# Designing an antibody Fv against a DUF503 protein

The target is a DUF503 domain-containing protein from an unclassified Fusibacter.

Target sequence, possibly one domain of the protein: MEEDLMTIAVMTVILYTPMCHDLKCKRRIVKSTKDKLSGHFNVSVAECDYHEDYHRALIGIAMIGSDARYLEAKIQTVINFLEKTVTVDFDIVEQTIEKW

Starting Fv, with heavy (HC) and light (LC) chains each numbered sequentially: VH: QVQLVQSGAEVKKPGSSVKVSCKASGGTFNVDAISWVRQAPGQGLEWMGGIFFVLGVPNYAQKFQGRVTITADESTSTAYMELSSLRSEDTAVYYCARILPRGPRVRYLDVWGQGTMVTVSS VL: QSVLTQPPSVSGAPGQRVTISCTGGNSNSEGGNYVHWYQQLPGAAPKLLIYGDDQRPSGVPDRFSGSQSGTSASLAITGLQADDEADYYCQSGDVFKRIMFFGGGTQLTVL

The two are predicted to dock like this:
């Protein structure tokens, strides 16, 4: 039996970019979203799928903490931030909190 | 104009399983997520679970956890719901419906399938 | 966990206004979820009537309206018609658990 020393939260977010006609347009939106998240939160952010699809993107967001309750609250804060700042429709595909 | 077309009615014995399909047509780009909702005769709507086609990771209502399996095949735009260990109280119409993703707090079901009657009888 | 409570039935005469309440929609940890409304005519699949508390999809007449006050949401139907006789459901969700749930439904009778 081993006590958890840290906790990791992962969120997977889908962005919808139906106005885009090429990958350059979509990638600009993805970059803007990643920059806003990294600039406001201590998180790691990456595009995880749909790299060749100019109408959608899958974004992974990871954060670490010592407490699952803290990370649950942080997830809510990130969702609220995305709702205020992202200019395209989006949703949360999956979220997990894992103890290590 | 998105349409959801479900598989046909089923008659099942108690203890068996049923698998219902839901195929999206008329615009694959407009269907990224599906919910399953059931309605027993004379009763209200009951959410069972849902899935995003990307990643194929489902969410389940607590009541059905352990008995329901929801899967999706993005290449065919088809979602599936399998309910196991059937009981007579599982007799219901099972609907699939499109989740329109406007945000995690603004999820609603704008397009519904025609429904699949599942009857569980001895 | 969350329970949406609707009256089991309401009634009204043609031309009148009726309202259907939906109470108990929980916010997740200080965030609120919107309430959506569905109409189910006899023998038919449900149909989206109102989303985001008060938004009407294309094709829904403006005599159907939604509103929200405090912990309660309402569907209002003015100019009641015989064809409005149906079951009406509210629906909300829980953002942390990523689940949806429906109210128990309200049977509208047009007298």
């Amino acid at each position: 039996m081993e006590e958890d020393l840290m906790t990791i939260a992962v969120m997977t977010v889908i962005l919808y970019t139906p106005m885009c006609h090429d990958l350059k347009c979509k990638r600009r939106i993805v970059k803007s979203t990643k920059d806003k998240l990294s600039g406001h939160f201590n998180v790691s952010v990456a595009e995880c799928d749909y790299h060749e699809d100019y109408h959608r993107a899958l974004i992974g967001i990871a954060m670490i903490g010592s407490d699952a309750r803290y990370l649950e609250a942080k997830i809510q804060t990130v969702i609220n931030f995305l709702e205020k700042t992202v200019t395209v429709d989006f949703d949360i595909v999956e979220q997990t909190i894992e103890k290590w | 104009q998105v349409q959801l077309v479900q598989s046909g009615a089923e008659v099942k014995k108690p203890g068996s399983s049923v698998k219902v399909s839901c195929k999206a047509s008329g615009g694959t780009f407009n269907v990224d997520a599906i919910s399953w909702v059931r309605q027993a005769p004379g009763q209200g709507l009951e959410w069972m679970g849902g899935i995003f086609f990307v990643l194929g990771v489902p969410n389940y209502a607590q009541k059905f956890q352990g008995r329901v399996t929801i899967t999706a095949d993005e290449s065919t735009s088809t979602a599936y719901m399998e309910l196991s260990s059937l009981r007579s109280e599982d007799t219901a119409v099972y609907y699939c419906a499109r989740i329109l993703p406007r945000g995690p707090r603004v999820r609603y079901l704008d397009v519904w399938g025609q429904g699949t009657m599942v009857t569980v009888s001895s | 966990q969350s329970v949406l409570t609707q009256p089991p039935s309401v009634s009204g005469a043609p031309g009148q206004r009726v309202t259907i309440s939906c109470t108990g929609g929980n916010s997740n940890s200080e965030g609120g979820n919107y309430v959506h409304w569905y109409q189910q005519l006899p023998g038919a699949a449900p149909k989206l009537l109102i989303y985001g508390d008060d938004q009407r999809p294309s094709g829904v007449p403006d005599r159907f309206s939604g509103s929200q006050s405090g912990t309660s949401a309402s569907l209002a139907i003015t100019g009641l018609q015989a064809d409005d006789e149906a079951d009406y459901y509210c629906q909300s969700g829980d953002v942390f658990k990523r689940i949806m749930f429906f109210g128990g439904g309200t049977q509208l009778t047009v007298l």

All structures and binding changes here are computed predictions, not laboratory measurements.

## 1. HC R107N

Problem: What does HC R107N, in CDR-H3, do to the starting design?

Solution: It is predicted to destabilize the complex severely. The arginine forms a salt bridge with target D91 and a hydrogen bond to the target I92 backbone. The variant has no reliable pose, probably because the short, neutral asparagine cannot replace that charge pair. The starting design remains the incumbent, the best so far.

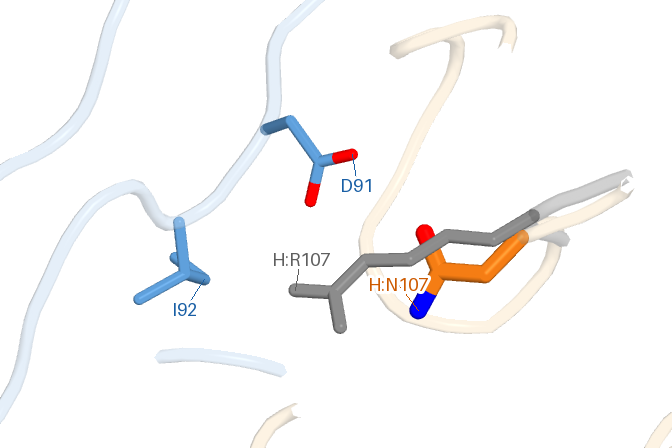
HC R107N near target D91 and I92, with the old side chain gray, the new one orange and target residues blue. Here and below, any dashes link polar atoms that lie close in one sampled model; a bond that most other predictions lack is treated as absent in the text.

## 2. HC F52Y

Problem: How does HC F52Y, in CDR-H2, compare with the incumbent?

Solution: Computed binding goes up, and this variant becomes the incumbent. Tyrosine keeps the ring's contacts with target D91 and V93, reaches target I14 and hydrogen-bonds to D91. These gains apparently outweigh losing the HC V54 contact with V93 and the HC R107 bond to the target backbone.

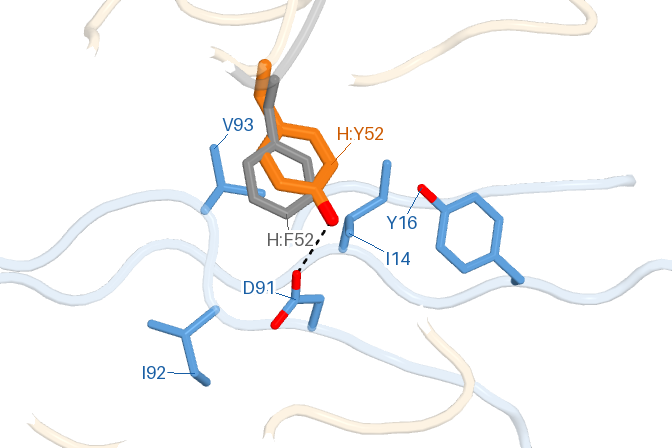
HC F52Y with target I14, D91 and V93.

## 3. HC L55K

Problem: What follows from HC L55K, also in CDR-H2?

Solution: The mutation is predicted to be harmless but no help, so leucine stays. Leucine rests against target T12 and V93, whereas lysine meets target L58. Its flexible hydrocarbon stem may be an adequate substitute on this sheet surface.

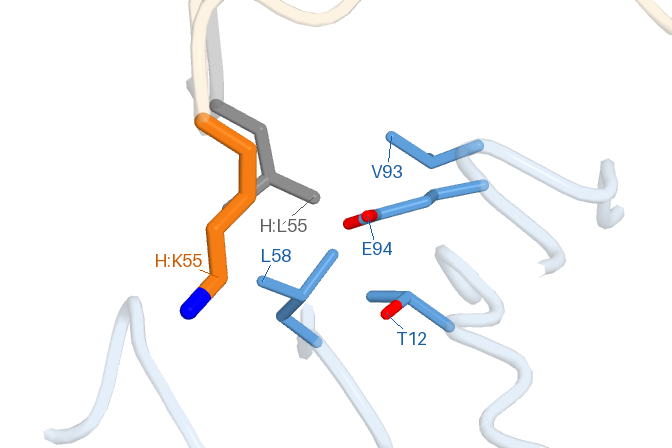
HC L55K with target T12, L58 and V93.

## 4. LC F96S

Problem: How does LC F96S fare in CDR-L3?

Solution: The variant is predicted to bind far worse and is dropped. Phenylalanine lies against Q76 and I79 on a target helix while its backbone hydrogen-bonds to target Q95. With serine, no dependable pose emerges, suggesting that the ring helps anchor this loop.

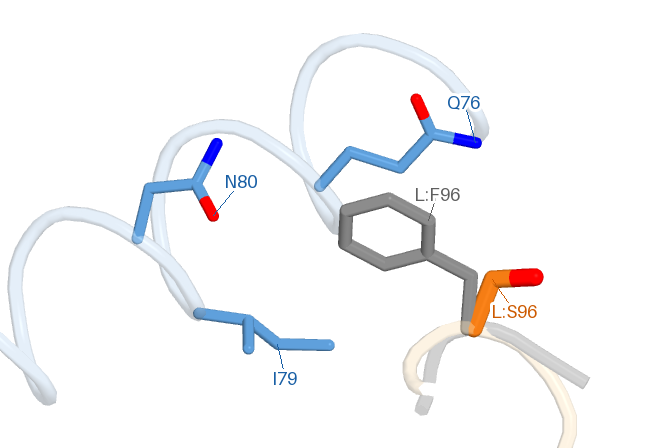
LC F96S overlaid on the earlier design's pose, near target Q76 and I79.

## 5. HC P104G

Problem: What is the effect of HC P104G in CDR-H3?

Solution: Computed binding falls sharply, so proline stays. Its ring nestles between the target's helix (I79, E83) and strand (F90, I92). Glycine only grazes the first three, and HC Y52 loses target I14. Removing the ring probably costs both nonpolar contact and loop rigidity.

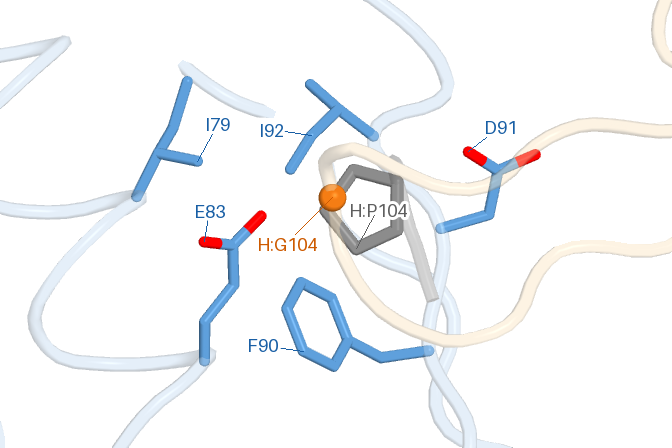
HC P104G with target I79, E83, F90 and I92.

## 6. HC V54I

Problem: Does HC V54I, in CDR-H2, change the prediction?

Solution: Computed binding is essentially unchanged, and valine is retained. Both side chains touch target D49, Y50 and L58. The extra carbon seems to fit without adding anything useful.

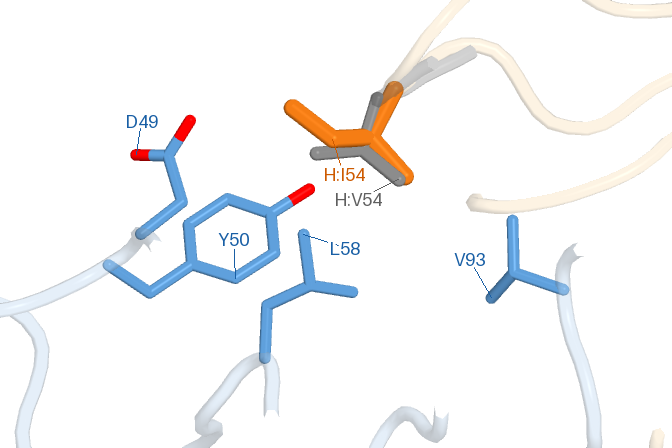
HC V54I with target D49, Y50 and L58.

## 7. HC V57P

Problem: What happens with HC V57P in the same loop?

Solution: It is predicted to be very harmful and is discarded. Valine leans on target E94, while the proline variant cannot be placed with confidence. Proline restricts the backbone and removes an amide hydrogen, which may distort CDR-H2.

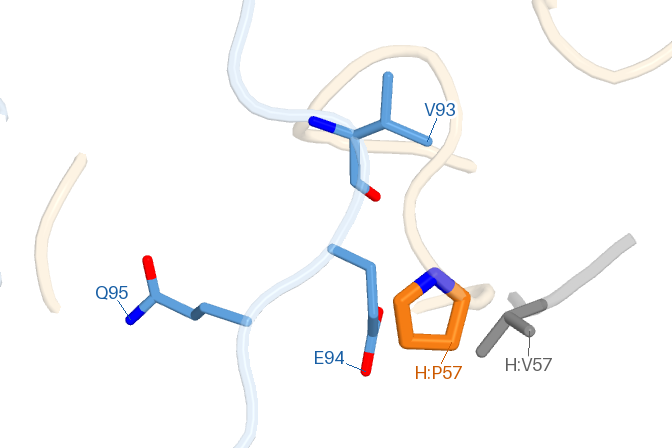
HC V57P overlaid on the earlier design's pose, near target E94.

## 8. LC F96W

Problem: How does LC F96W compare with the incumbent?

Solution: It is predicted to bind about equally well, so the incumbent stands. Tryptophan preserves the contacts with target Q76 and I79 and the backbone bond to target Q95. Either aromatic ring appears able to cover this helix face.

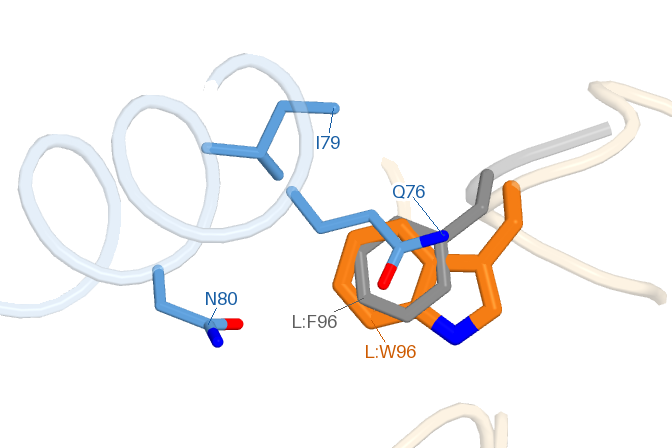
LC F96W with target Q76 and I79.

## 9. LC F96I

Problem: What does LC F96I do at that position?

Solution: Computed binding goes down, and phenylalanine stays. Isoleucine merely brushes target Q76 and Q95. LC V95 picks up target I79, but HC V57 loses target E94 and HC P104 loses target E83. Alongside the serine and tryptophan results, this suggests that a broad, flat ring matters beyond hydrophobicity alone.

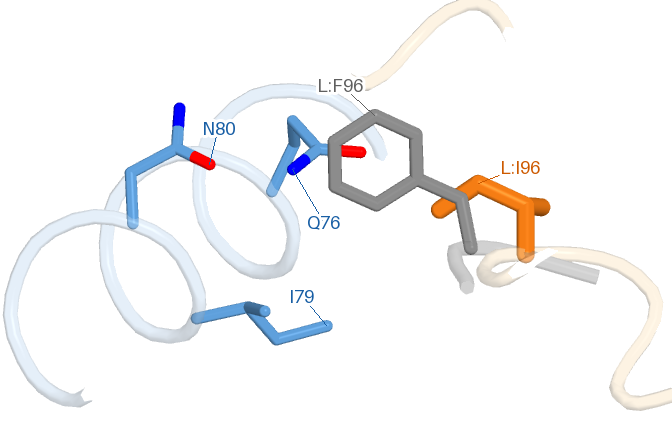
LC F96I with target Q76 and I79.

## 10. HC G103S

Problem: What comes of HC G103S in CDR-H3?

Solution: The mutation is predicted to stabilize the complex and joins HC F52Y in the incumbent. Glycine makes a backbone-to-backbone hydrogen bond with target F90, whereas serine only skims target E83, F90 and D91. HC R102 now supplies a backbone bond to F90, and HC P104 gains contact with D91. The benefit may therefore come from how the loop settles along the strand.

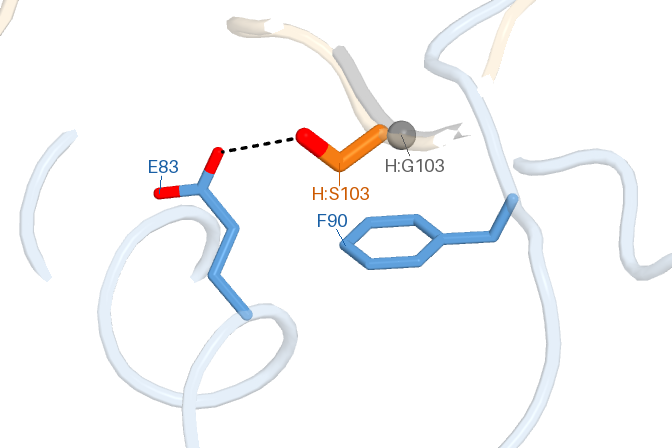
HC G103S with target E83 and F90.

## 11. HC L55F

Problem: How does the incumbent respond to HC L55F?

Solution: The variant is predicted to bind worse and is set aside. Leucine here touches target T12, while phenylalanine also reaches target L58 and E94, and LC R98 gains contact with E94. These additions do not explain the decline. Since lysine is tolerated, a rigid ring may simply fit less comfortably than a flexible chain.

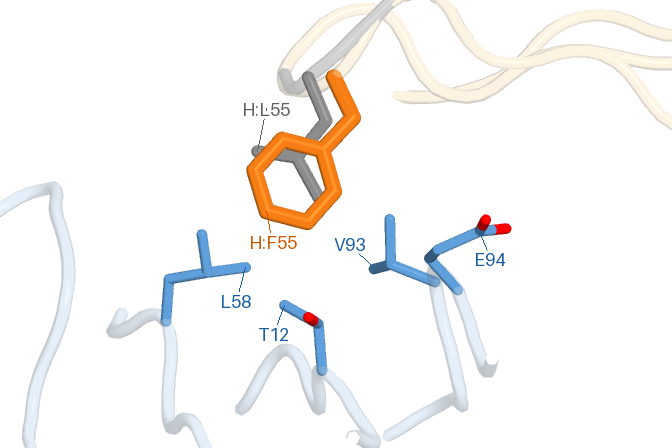
HC L55F with target T12, L58 and E94.

## 12. HC Y52F

Problem: What does the reversion HC Y52F do now that HC S103 is present?

Solution: Computed binding drops steeply, so tyrosine stays. Phenylalanine still meets target D91 and V93 but loses the D91 hydrogen bond and target I14, while HC P104 loses target I79 and E83. Gains at HC L55, P101 and R107 do not compensate. Comparisons in both directions now favor the hydroxyl, plausibly for its bond to D91.

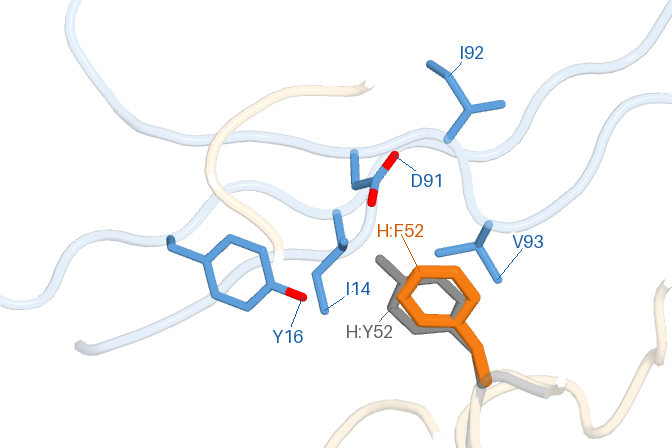
HC Y52F with target I14, D91 and V93.

## 13. HC P104L

Problem: How does HC P104L fare?

Solution: It is predicted to destabilize the complex greatly and is rejected. Proline contacts target I79, E83, F90, D91 and I92, but leucine yields no trustworthy pose. With both a smaller and a larger residue faring badly, proline's compact shape and fixed backbone seem to be what counts.

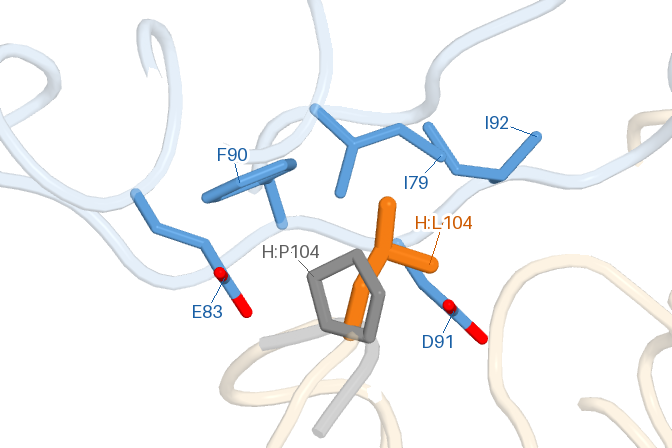
HC P104L overlaid on the earlier design's pose, near target I79, F90 and I92.

## 14. HC P101A

Problem: What is the effect of HC P101A, earlier in CDR-H3?

Solution: It is predicted to be helpful, making HC F52Y/P101A/G103S the incumbent. Alanine touches target D91 just as proline does, and HC P104 loses target E83, so the contacts do not account for the gain. A less constrained backbone may let the loop seat better.

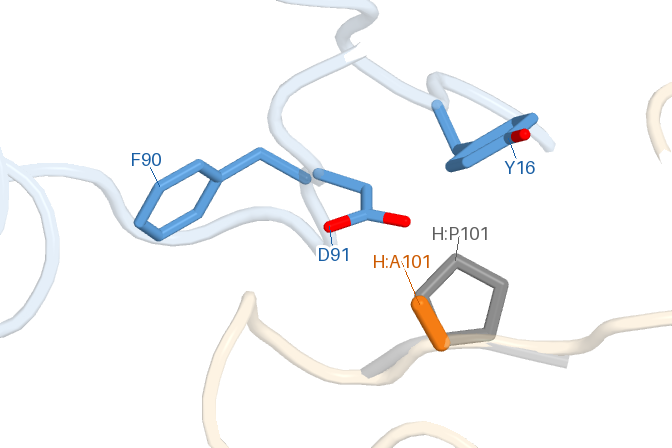
HC P101A with target Y16, F90 and D91.

## 15. LC F96S

Problem: What does LC F96S do in this updated background?

Solution: Computed binding again falls a long way, and the incumbent holds. Phenylalanine still covers target Q76 and I79 and bonds through its backbone to target Q95, while the serine variant's placement is uncertain. The HC mutations apparently cannot make up for the missing ring.

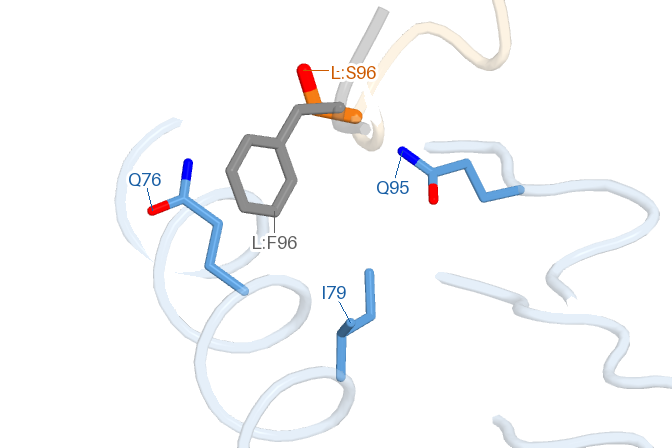
LC F96S overlaid on the earlier design's pose, near target Q76, I79 and Q95.

## 16. LC R98G

Problem: What follows from LC R98G in CDR-L3?

Solution: The mutation is predicted to be harmful, so arginine stays. It forms a salt bridge with target E94, hydrogen-bonds to the target V93 backbone and lies against target Q95. Glycine makes no lasting contact. HC R107 regains its bond to target I92, but HC S103 loses a hydrogen bond to target E83 and HC P104 loses target I79. Arginine's reach and charge likely suit this acidic strand.

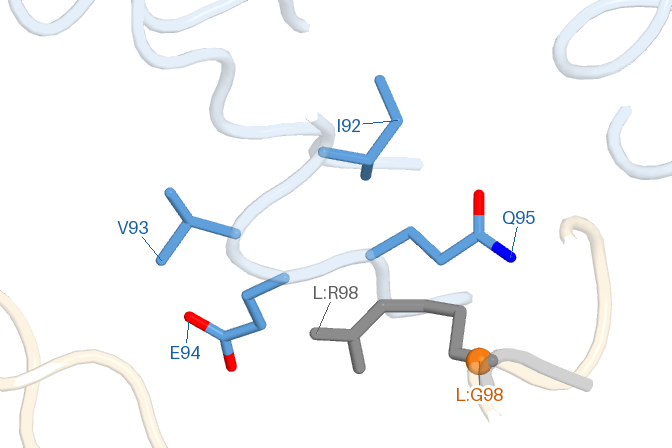
LC R98G with target V93, E94 and Q95.

## 17. HC V54Y

Problem: How does HC V54Y compare with the incumbent?

Solution: It is predicted to bind much worse and is not kept. Tyrosine retains valine's contacts with target Y50 and L58 and adds a hydrogen bond to target D49, while LC F96 gains target I75. However, HC Y52 loses target I14 and LC R98 loses target Q95. The bulky ring may shift the Fv in a way that isoleucine does not.

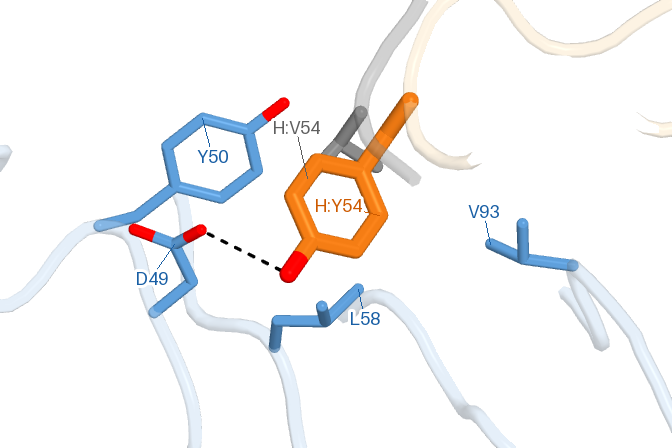
HC V54Y with target D49, Y50 and L58.

## 18. LC E30G

Problem: What does LC E30G do in CDR-L1?

Solution: It is predicted to be roughly neutral, leaving the incumbent in place. Glutamate hydrogen-bonds to target N80, while glycine has no persistent contact. HC S103 also loses its bond to target E83, and HC P104 loses target I79. These interactions seem dispensable here.

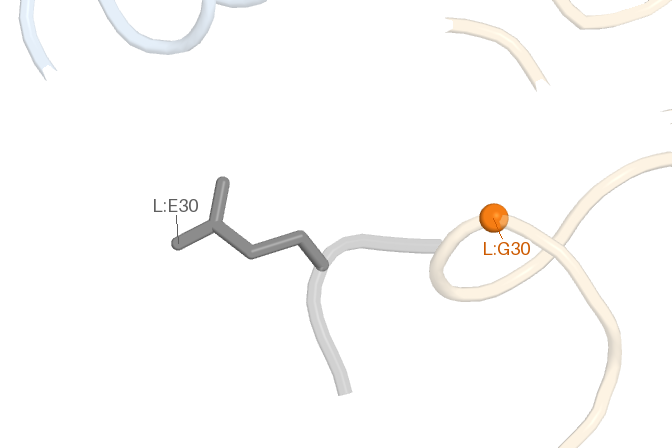
LC E30G, with the old binder overlaid on the new pose and no target residue near enough to draw.

## The final design

The best design overall is HC F52Y/P101A/G103S. It is predicted to bind far better than the starting Fv, with a confidently modelled interface.

Final sequences: VH: QVQLVQSGAEVKKPGSSVKVSCKASGGTFNVDAISWVRQAPGQGLEWMGGIYFVLGVPNYAQKFQGRVTITADESTSTAYMELSSLRSEDTAVYYCARILARSPRVRYLDVWGQGTMVTVSS VL: QSVLTQPPSVSGAPGQRVTISCTGGNSNSEGGNYVHWYQQLPGAAPKLLIYGDDQRPSGVPDRFSGSQSGTSASLAITGLQADDEADYYCQSGDVFKRIMFFGGGTQLTVL

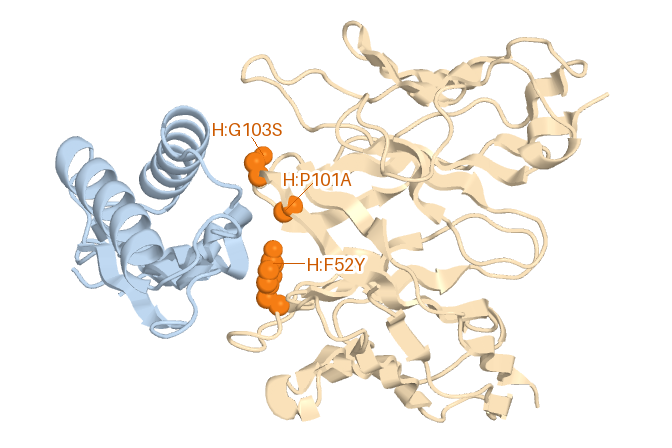
The final complex, with the target pale blue, the binder pale orange and side chains that differ from the start as orange spheres.

## What this target wants

The predictions favor a binder that grips the target strand from F90 to Q95 and the neighboring helix. On the strand, target D91 is best served by a tyrosine at HC 52 and an arginine at HC 107, and target E94 by an arginine at LC 98. Between strand and helix, the preference is proline at HC 104, with alanine at HC 101 and serine at HC 103 in a loop that bonds to the target F90 backbone. Target Q76 and I79 call for phenylalanine or tryptophan at LC 96.

The model also pairs HC D32 with target R56, HC R102 with target D89 and HC R105 with target E83, though no variant tests these salt bridges.

There is some latitude: valine or isoleucine at HC 54, leucine or lysine at HC 55, and glutamate or glycine at LC 30. The predictions argue against aromatic bulk at HC 54 or 55, proline at HC 57, replacing HC P104, removing the LC 96 ring and giving up HC R107 or LC R98. Extra contacts alone do not ensure better computed binding.